Nanobody design against a ubiquitin-like domain

The target is a ubiquitin-like domain-containing protein from the NPAAA clade.

Target sequence: MATSRGRPPKRKSPDDNEATDNIQINFSIIDQDGRHMYFKVNHNLELIKVFKDFCERKNLEYETMQFLCDGIHIKGKHTPKMLNMEDDAEIFAATHQVGGGGDMRC

Starting nanobody, numbered sequentially rather than by an antibody scheme: EVQLVESGGGLVQPGRSLTLSCAASGFVSSILYIGWYRQAPGKQRELVAAILGEQLIYADSVKGRFTISRDNAKNSIYLQMNSLRPEDTALYYCAAALRRNYRFYWGQGTQVTVSS

Predicted complex (target, then binder):
Amino acid sequence: MATSRGRPPKRKSPDDNEATDNIQINFSIIDQDGRHMYFKVNHNLELIKVFKDFCERKNLEYETMQFLCDGIHIKGKHTPKMLNMEDDAEIFAATHQVGGGGDMRC
Amino acid sequence: EVQLVESGGGLVQPGRSLTLSCAASGFVSSILYIGWYRQAPGKQRELVAAILGEQLIYADSVKGRFTISRDNAKNSIYLQMNSLRPEDTALYYCAAALRRNYRFYWGQGTQVTVSS
């Protein structure tokens, strides 16, 4: 039985339709001011698209940002599914501060 | 759960210096991000300085005048505020975010008033 026919039954492995699932994940990105921006995306979407949208709305440069989930740095190639994100998960966004002219702590 | 207690605020003259302290207690090992914020009357609360891991972060308005530091043995952070200006008058809060869910915890605040 083909799983893409839209009807029924499932005698098959639970992952037969992974590429076509419609599971949506709600989460927020918390900025350094403690403000939340909320997102709802397919759990297979690469987070780079979300991170770039967040940065554009905040007038930030994506390349200067770091993102953390559960204290661990995460990358734009990750998806909510890969990270096993639960609904209403939270991601922390912070800039990397390079300091003036390189000089002080580089 | 984390508790944050600020101290060191006061009334000072322009051009003087002041050091704020924030003592953290409770599940302090869960803190990823900790720093100082301020809110003046009628304004939004704003970041002043923070520590994320080993990284220091400052608002542009205070760079070169304020320094954040940490004493891990005392579970405390400090804000050294030099060259104070009347515009630095605000209620200063310590805030921390946990690594697990980034829940923010806030202290009660310590008032800094810079006035002649």
């Amino acid at each position: 039985m083909a799983t893409s026919r839209g009807r029924p039954p499932k005698r098959k492995s639970p992952d037969d339709n992974e590429a076509t699932d419609n599971i949506q994940i709600n989460f927020s990105i918390i900025d350094q001011d403690g403000r939340h921006m909320y997102f709802k995306v397919n759990h297979n979407l690469e987070l780079i698209k979300v991170f770039k949208d967040f940065c554009e709305r905040k007038n930030l440069e994506y390349e200067t940002m770091q993102f953390l989930c559960d204290g661990i740095h995460i990358k734009g190639k990750h998806t909510p599914k890969m990270l096993n994100m639960e609904d209403d998960a939270e991601i922390f966004a912070a800039t990397h501060q390079v300091g003036g002219g390189g000089d002080m702590r580089c | 759960e984390v508790q944050l207690v600020e101290s060191g605020g006061g009334l000072v003259q322009p051009g003087r210096s002041l050091t704020l302290s924030c003592a953290a207690s409770g599940f302090v090992s869960s803190i990823l991000y900790i720093g100082w914020y301020r809110q003046a009357p009628g304004k939004q609360r704003e970041l002043v300085a923070a520590i994320l891991g080993e990284q220091l972060i400052y608002a542009d308005s205070v760079k070169g005048r304020f320094t954040i530091s940490r004493d891990n043995a005392k579970n405390s952070i400090y804000l050294q505020m030099n060259s104070l200006r009347p515009e630095d008058t605000a209620l200063y809060y310590c805030a921390a975010a946990l690594r697990r869910n980034y829940r923010f915890y806030w202290g009660q605040g310590t008032q800094v008033t810079v006035s002649s």

All structures and binding outcomes here are predicted, not measured.

Design 1 combines L52Q in CDR2 with Y102H in CDR3. The binder's Leu52 rests against target Leu68 and Phe92, and its Tyr102 against target Asp70 and Glu90. The result is predicted to be a far looser binder than the start, which remains the working design. No reliable complex emerges. A polar amide may suit that hydrophobic patch poorly, but either mutation could be responsible.

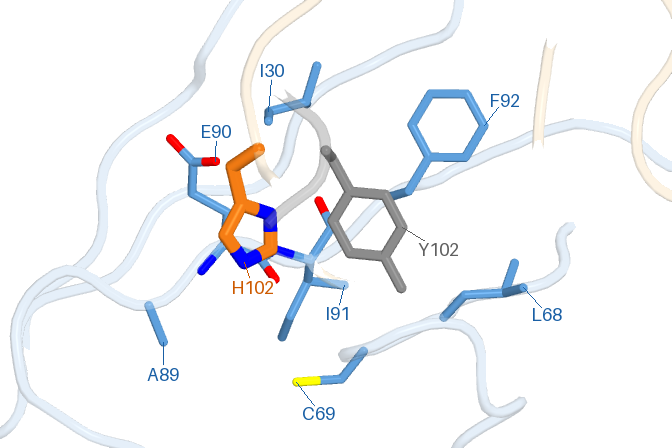
Y102H laid onto the earlier pose, with the old side chain gray, the new one orange, and target residues including Ile30, Glu90 and Phe92 blue. The close-ups each come from a single predicted structure, whose polar contacts are dashed; the description keeps to bonds found in a majority of the models.

Design 2 makes L32N in CDR1, where the leucine touches target Gly71. Predicted recognition of the target is much poorer. The binder has no dependable placement, suggesting that this position needs a nonpolar or longer side chain.

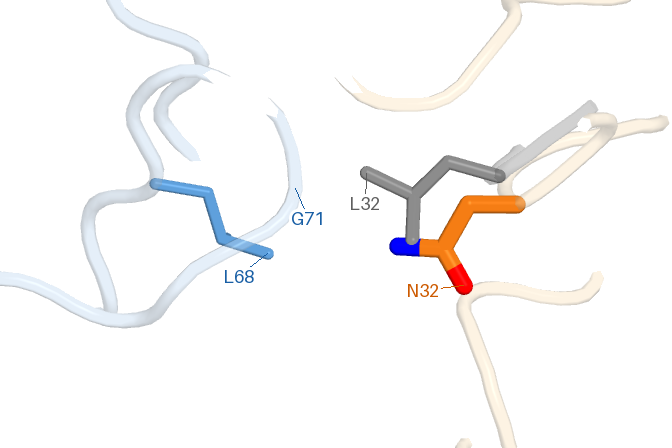
L32N laid onto the earlier pose, beside target Leu68 and Gly71.

Design 3 makes R100T, replacing a CDR3 arginine that has no lasting target contact. The variant shows greatly reduced predicted binding. Its placement is uncertain, and contacts do not explain the loss. Beta-branched threonine might alter the loop's shape.

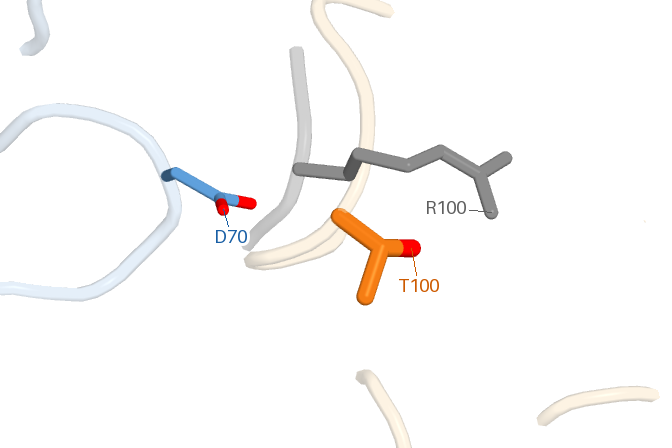
R100T laid onto the earlier pose, near target Asp70.

Design 4 pairs Q55L with Y102F. Gln55 in CDR2 hydrogen-bonds to target Gln66 and touches His96, while binder Tyr102 lies against target Asp70 and Glu90. The modelled interaction suffers. No clear binding mode appears. Both mutations remove hydrogen-bonding groups, which may account for the decline.

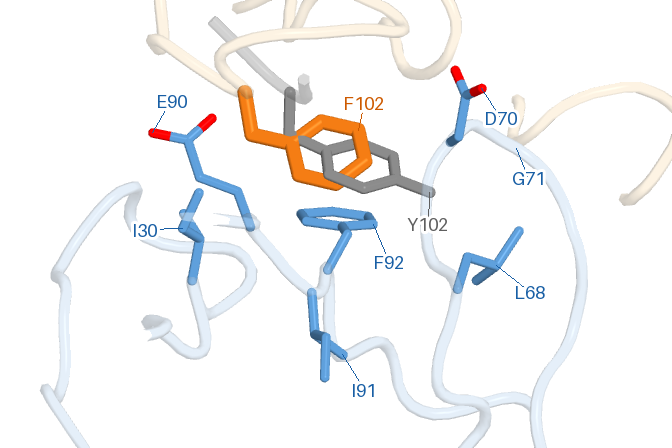
Y102F among target residues including Asp70, Gly71 and Glu90.

Design 5 changes the same two residues with Q55R and Y102S. The model suggests that they leave affinity far lower than before. The complex is unresolved, but arginine may fit poorly beside target Gln66, and serine offers little packing surface.

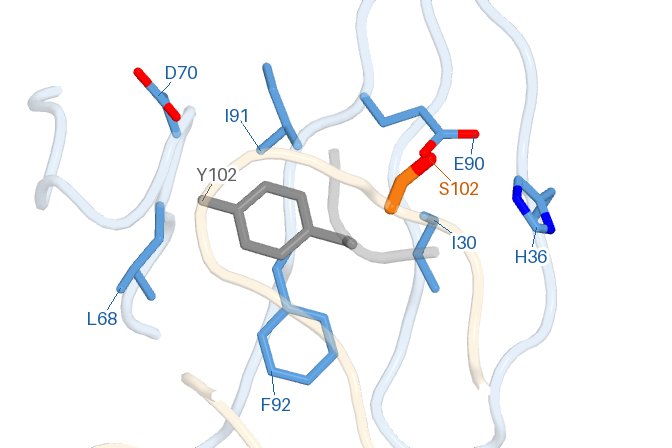
Y102S laid onto the earlier pose, near target Ile30, Glu90 and Phe92.

Design 6 makes R100H, again replacing the arginine that lacks a steady partner. With it in place, the target is predicted to be engaged better, and this becomes the working design. His100 only grazes target Asp70. Elsewhere, binder Leu52 gains target Gln66 and binder Tyr102 gains target Ile30, although framework Arg45 comes near the like-charged target Arg35. The benefit may therefore come from how the loops settle.

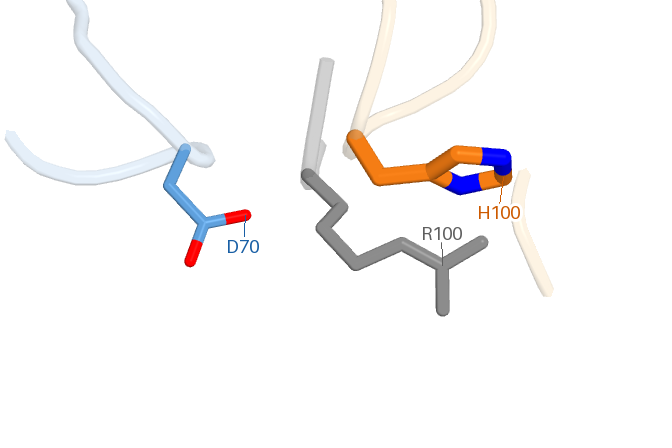
R100H beside target Asp70.

Design 7 combines I57Y and N101V. Ile57 in CDR2 contacts target Gln97, and Asn101 in CDR3 brushes target Ile30 and Glu90. The resulting binder is predicted to be looser than the working design. Tyr57 reaches target Thr95 as well as Gln97, Val101 skims target Glu90, and the backbone of binder Tyr102 gains a hydrogen bond to that glutamate. These added contacts do not explain the decline.

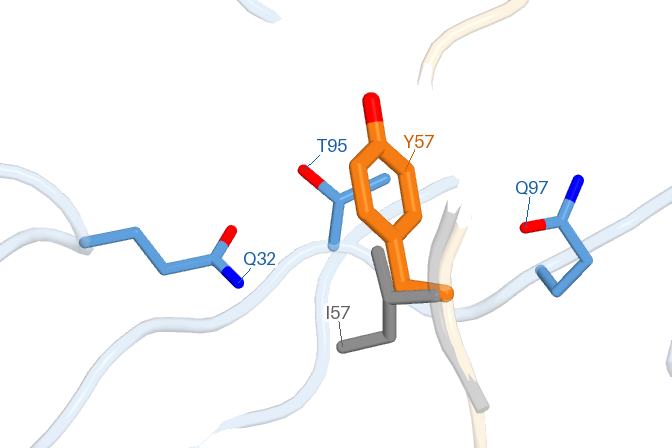
I57Y with target Gln32, Thr95 and Gln97.

Design 8 makes Y33I and L56Y. Tyr33 in CDR1 hydrogen-bonds to target Gln32 and lies against both it and Phe92, while Leu56 in CDR2 lightly meets target Gln97 and Gly101. Recognition is predicted to be far poorer. No convincing complex forms. Losing the ring and hydroxyl of Tyr33 is a plausible cause, though added bulk at 56 could contribute.

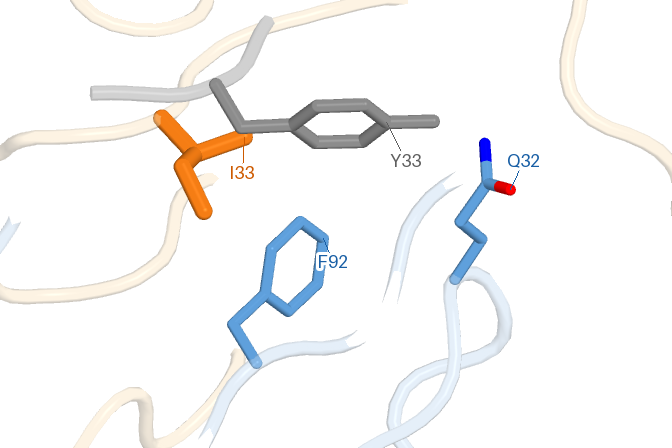
Y33I with target Gln32 and Phe92.

Design 9 pairs L56P, at that same peripheral leucine, with Y102N. In the working design, Tyr102 contacts target Ile30, Glu90, Ile91 and Phe92 and hydrogen-bonds to the target backbone at Leu68, Asp70 and Gly71. The variant shows sharply reduced computed binding. Its position on the target is unclear. Asparagine probably cannot replace the ring's packing, and proline may distort CDR2.

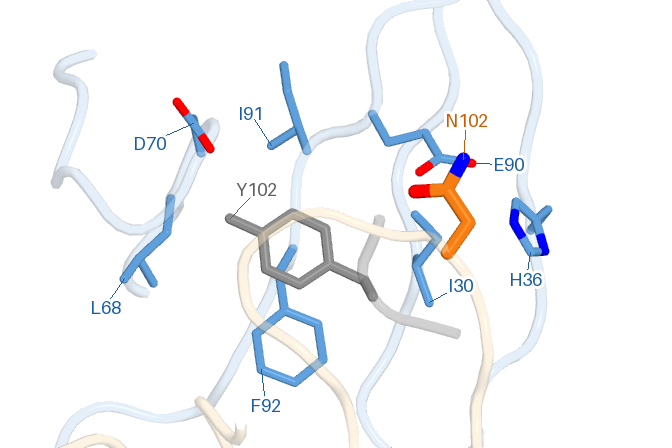
Y102N laid onto the earlier pose, near target Ile30, Leu68 and Phe92.

Design 10 combines Q55H and F104L. Binder Gln55 hydrogen-bonds to target Gln66, and Phe104 in CDR3 covers target Ile30, Gln32, Asp33, Gly34 and Phe92. The predicted interaction suffers badly. There is no trustworthy structure, but leucine may cover that surface less fully, and histidine may miss the glutamine's hydrogen bond.

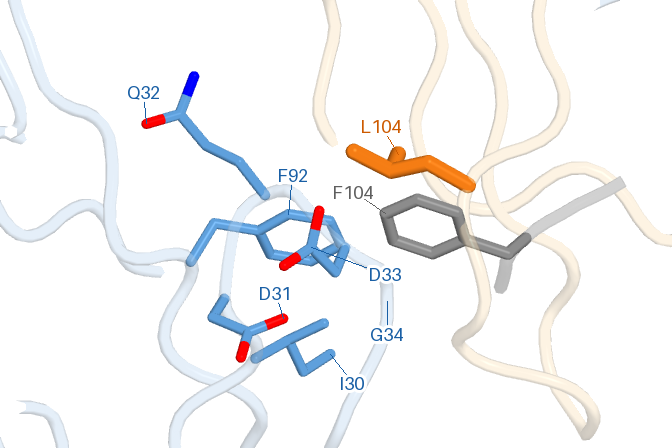
F104L among target residues including Ile30, Gly34 and Phe92.

Design 11 makes A97V and N101R in CDR3. Ala97 has no consistent target contact, and Asn101 only brushes target Ile30 and Glu90. The model suggests that affinity is higher than before, and both mutations are carried forward. Val97 now meets target Phe92, while Arg101 just grazes target Glu90. Binder Leu32 gains target Leu68, and the backbones of binder Arg99 and Tyr102 hydrogen-bond to target Gly71 and Glu90, respectively. Binder Arg45 no longer sits close to target Arg35, and binder Phe104 loses target Asp33. Valine plausibly fills a hydrophobic gap, but neither mutation is tested alone.

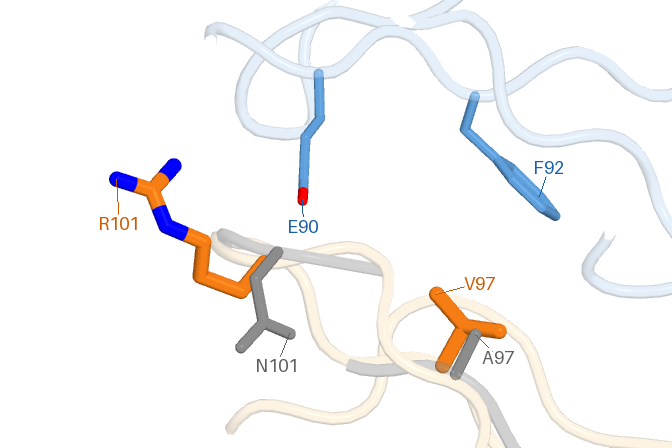
N101R and A97V with target Glu90 and Phe92.

Design 12 makes L52F and Y58D in CDR2, where Leu52 contacts target Gln66 and Tyr58 skims target Gln97. With these in place, the target is predicted to be engaged far worse than by the working design. Phe52 spreads over target Gln66, Leu68, Phe92 and Ala94, while Asp58 has no stable partner. The larger ring may crowd the interface, or the loss of Tyr58 may matter more than its light contact implies.

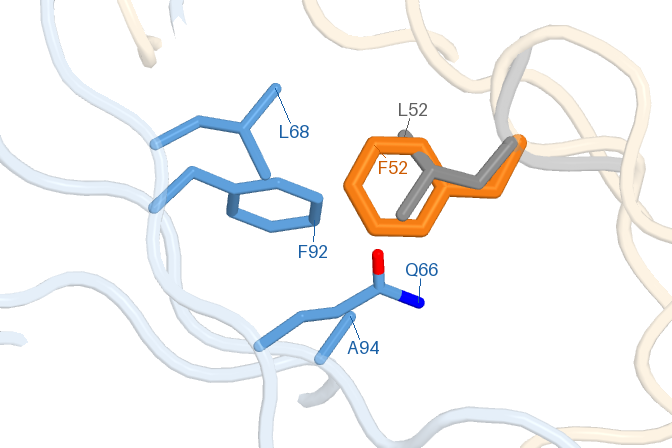
L52F with target Gln66, Leu68, Phe92 and Ala94.

Design 13 introduces Y33R and L52R, replacing the tyrosine against target Gln32 and Phe92 and the leucine against target Gln66. The resulting binder is expected to be much looser. It cannot be placed with confidence. Burying charges beside target Leu68 and Phe92 is probably costly.

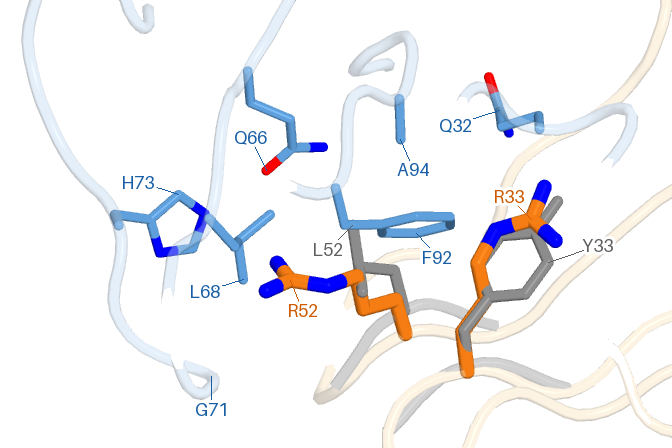
L52R and Y33R laid onto the earlier pose, near target Gln32, Gln66, Leu68 and Phe92.

Design 14 combines Y58T and H100E. Binder Tyr58 lightly touches target Gln97, and His100 by now hydrogen-bonds to target Asp70. Modelled recognition is far poorer. Thr58 only brushes target Val98, Glu100 grazes target Asp70 without the hydrogen bond, and binder Tyr102 loses target Ile30. Repulsion between the two carboxylates is a likely factor, although this design, like design 12, also removes Tyr58.

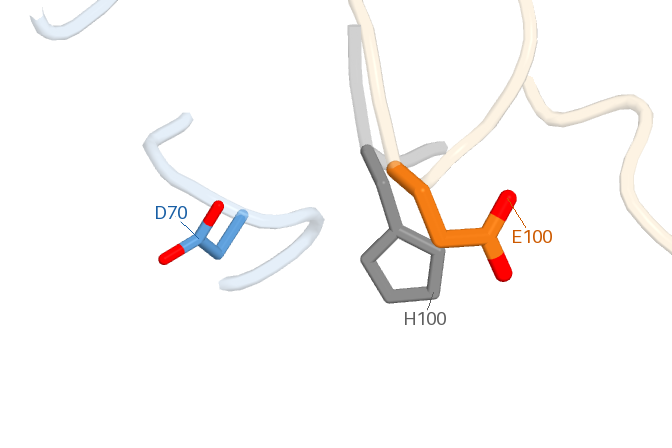
H100E beside target Asp70.

Design 15 makes L32M and Y102V. Binder Leu32 contacts target Leu68. Tyr102 lies against target Ile30, Leu68, Glu90, Ile91 and Phe92, with hydrogen bonds to the backbone of Asp70 and Gly71. The variant shows improved predicted binding and becomes the working design. Met32 reaches target Phe92. Val102 gives up the tyrosine's side-chain hydrogen bonds but keeps target Ile30, Glu90 and Phe92, along with its own backbone bond to Glu90. Binder Leu52 and Arg99 gain packing against target Leu68 and Gly71, respectively, while binder Phe104 loses target Ile30. A compact nonpolar residue apparently suffices at 102, although the earlier histidine, phenylalanine, serine and asparagine each came with another mutation, which clouds the comparison.

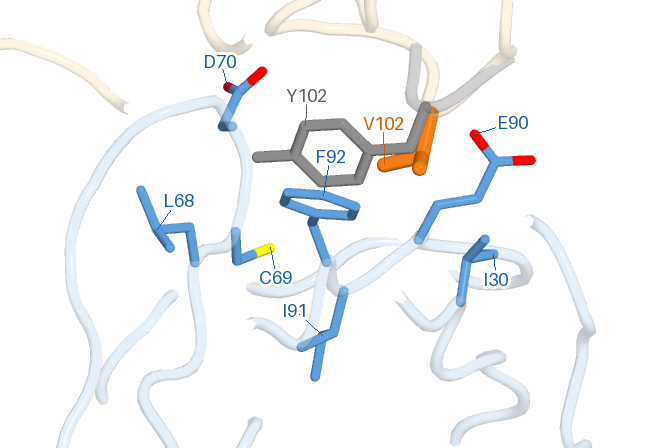
Y102V among target residues including Ile30, Glu90 and Phe92.

Design 16 restores two starting residues with M32L and H100R, replacing the methionine on target Phe92 and the histidine bonded to target Asp70. The predicted interaction is essentially unaffected, and the working design stays as it is. Leu32 contacts target Leu68 and Gly71, and Arg100 scarcely reaches target Asp70. Neither Met32 nor His100 seems essential in this background, though opposing effects could cancel.

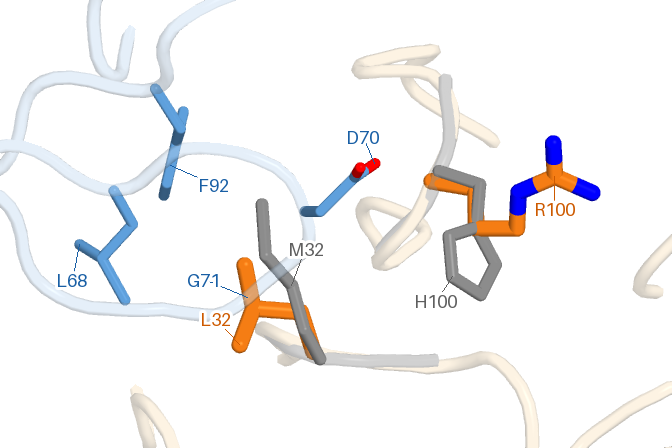
M32L and H100R with target Leu68, Asp70, Gly71 and Phe92.

Design 17 makes V97K, at the binder valine that rests on target Phe92. The model suggests that this leaves affinity far lower than before. No credible binding mode remains. Lysine is probably too long and too charged for a space that accepts alanine or valine.

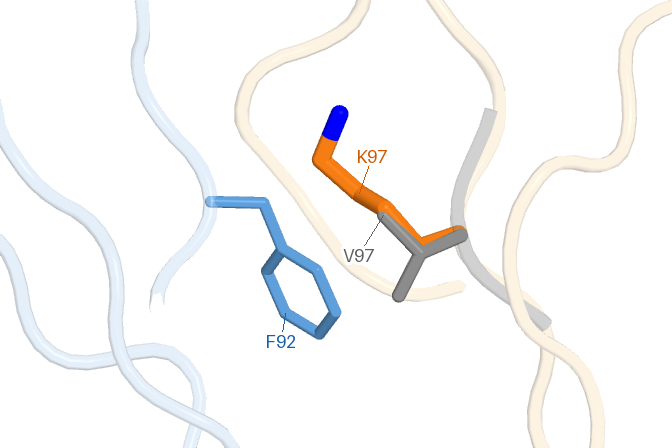
V97K laid onto the earlier pose, beside target Phe92.

The best overall is design 15, carrying L32M, A97V, R100H, N101R and Y102V. It has a confidently modelled interface and is predicted to bind far better than the start.

Final sequence: EVQLVESGGGLVQPGRSLTLSCAASGFVSSIMYIGWYRQAPGKQRELVAAILGEQLIYADSVKGRFTISRDNAKNSIYLQMNSLRPEDTALYYCAAVLRHRVRFYWGQGTQVTVSS

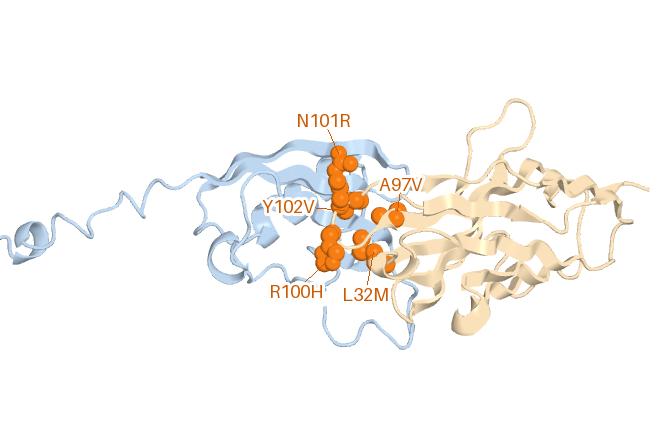
The whole final complex, with the target pale blue, the binder pale orange and side chains that differ from the start as orange spheres.

The predictions favor a binder that surrounds target Phe92 with nonpolar and aromatic side chains: methionine or leucine at 32, tyrosine at 33, valine at 97 and 102, and phenylalanine at 104, with Leu52 covering target Gln66 and Leu68. Around that core they favor keeping the hydrogen bonds from binder Tyr33 and Tyr37 to target Gln32, from Gln55 to target Gln66, from Lys63 and the Tyr58 backbone to target Gln97, and from the Val102 backbone to target Glu90. Binder Arg99 lies against target Gly71, and histidine or arginine suits position 100 beside target Asp70.

The clearest things to avoid, each tested alone, are asparagine at binder position 32, lysine at 97 and threonine at 100. Paired mutations also argue, less directly, against arginine at 33 or 52, an acid at 100, small polar residues at 102, and replacing Tyr33, Leu52, Gln55, Tyr58 or Phe104. Extra contacts from a larger side chain do not by themselves mean better predicted binding.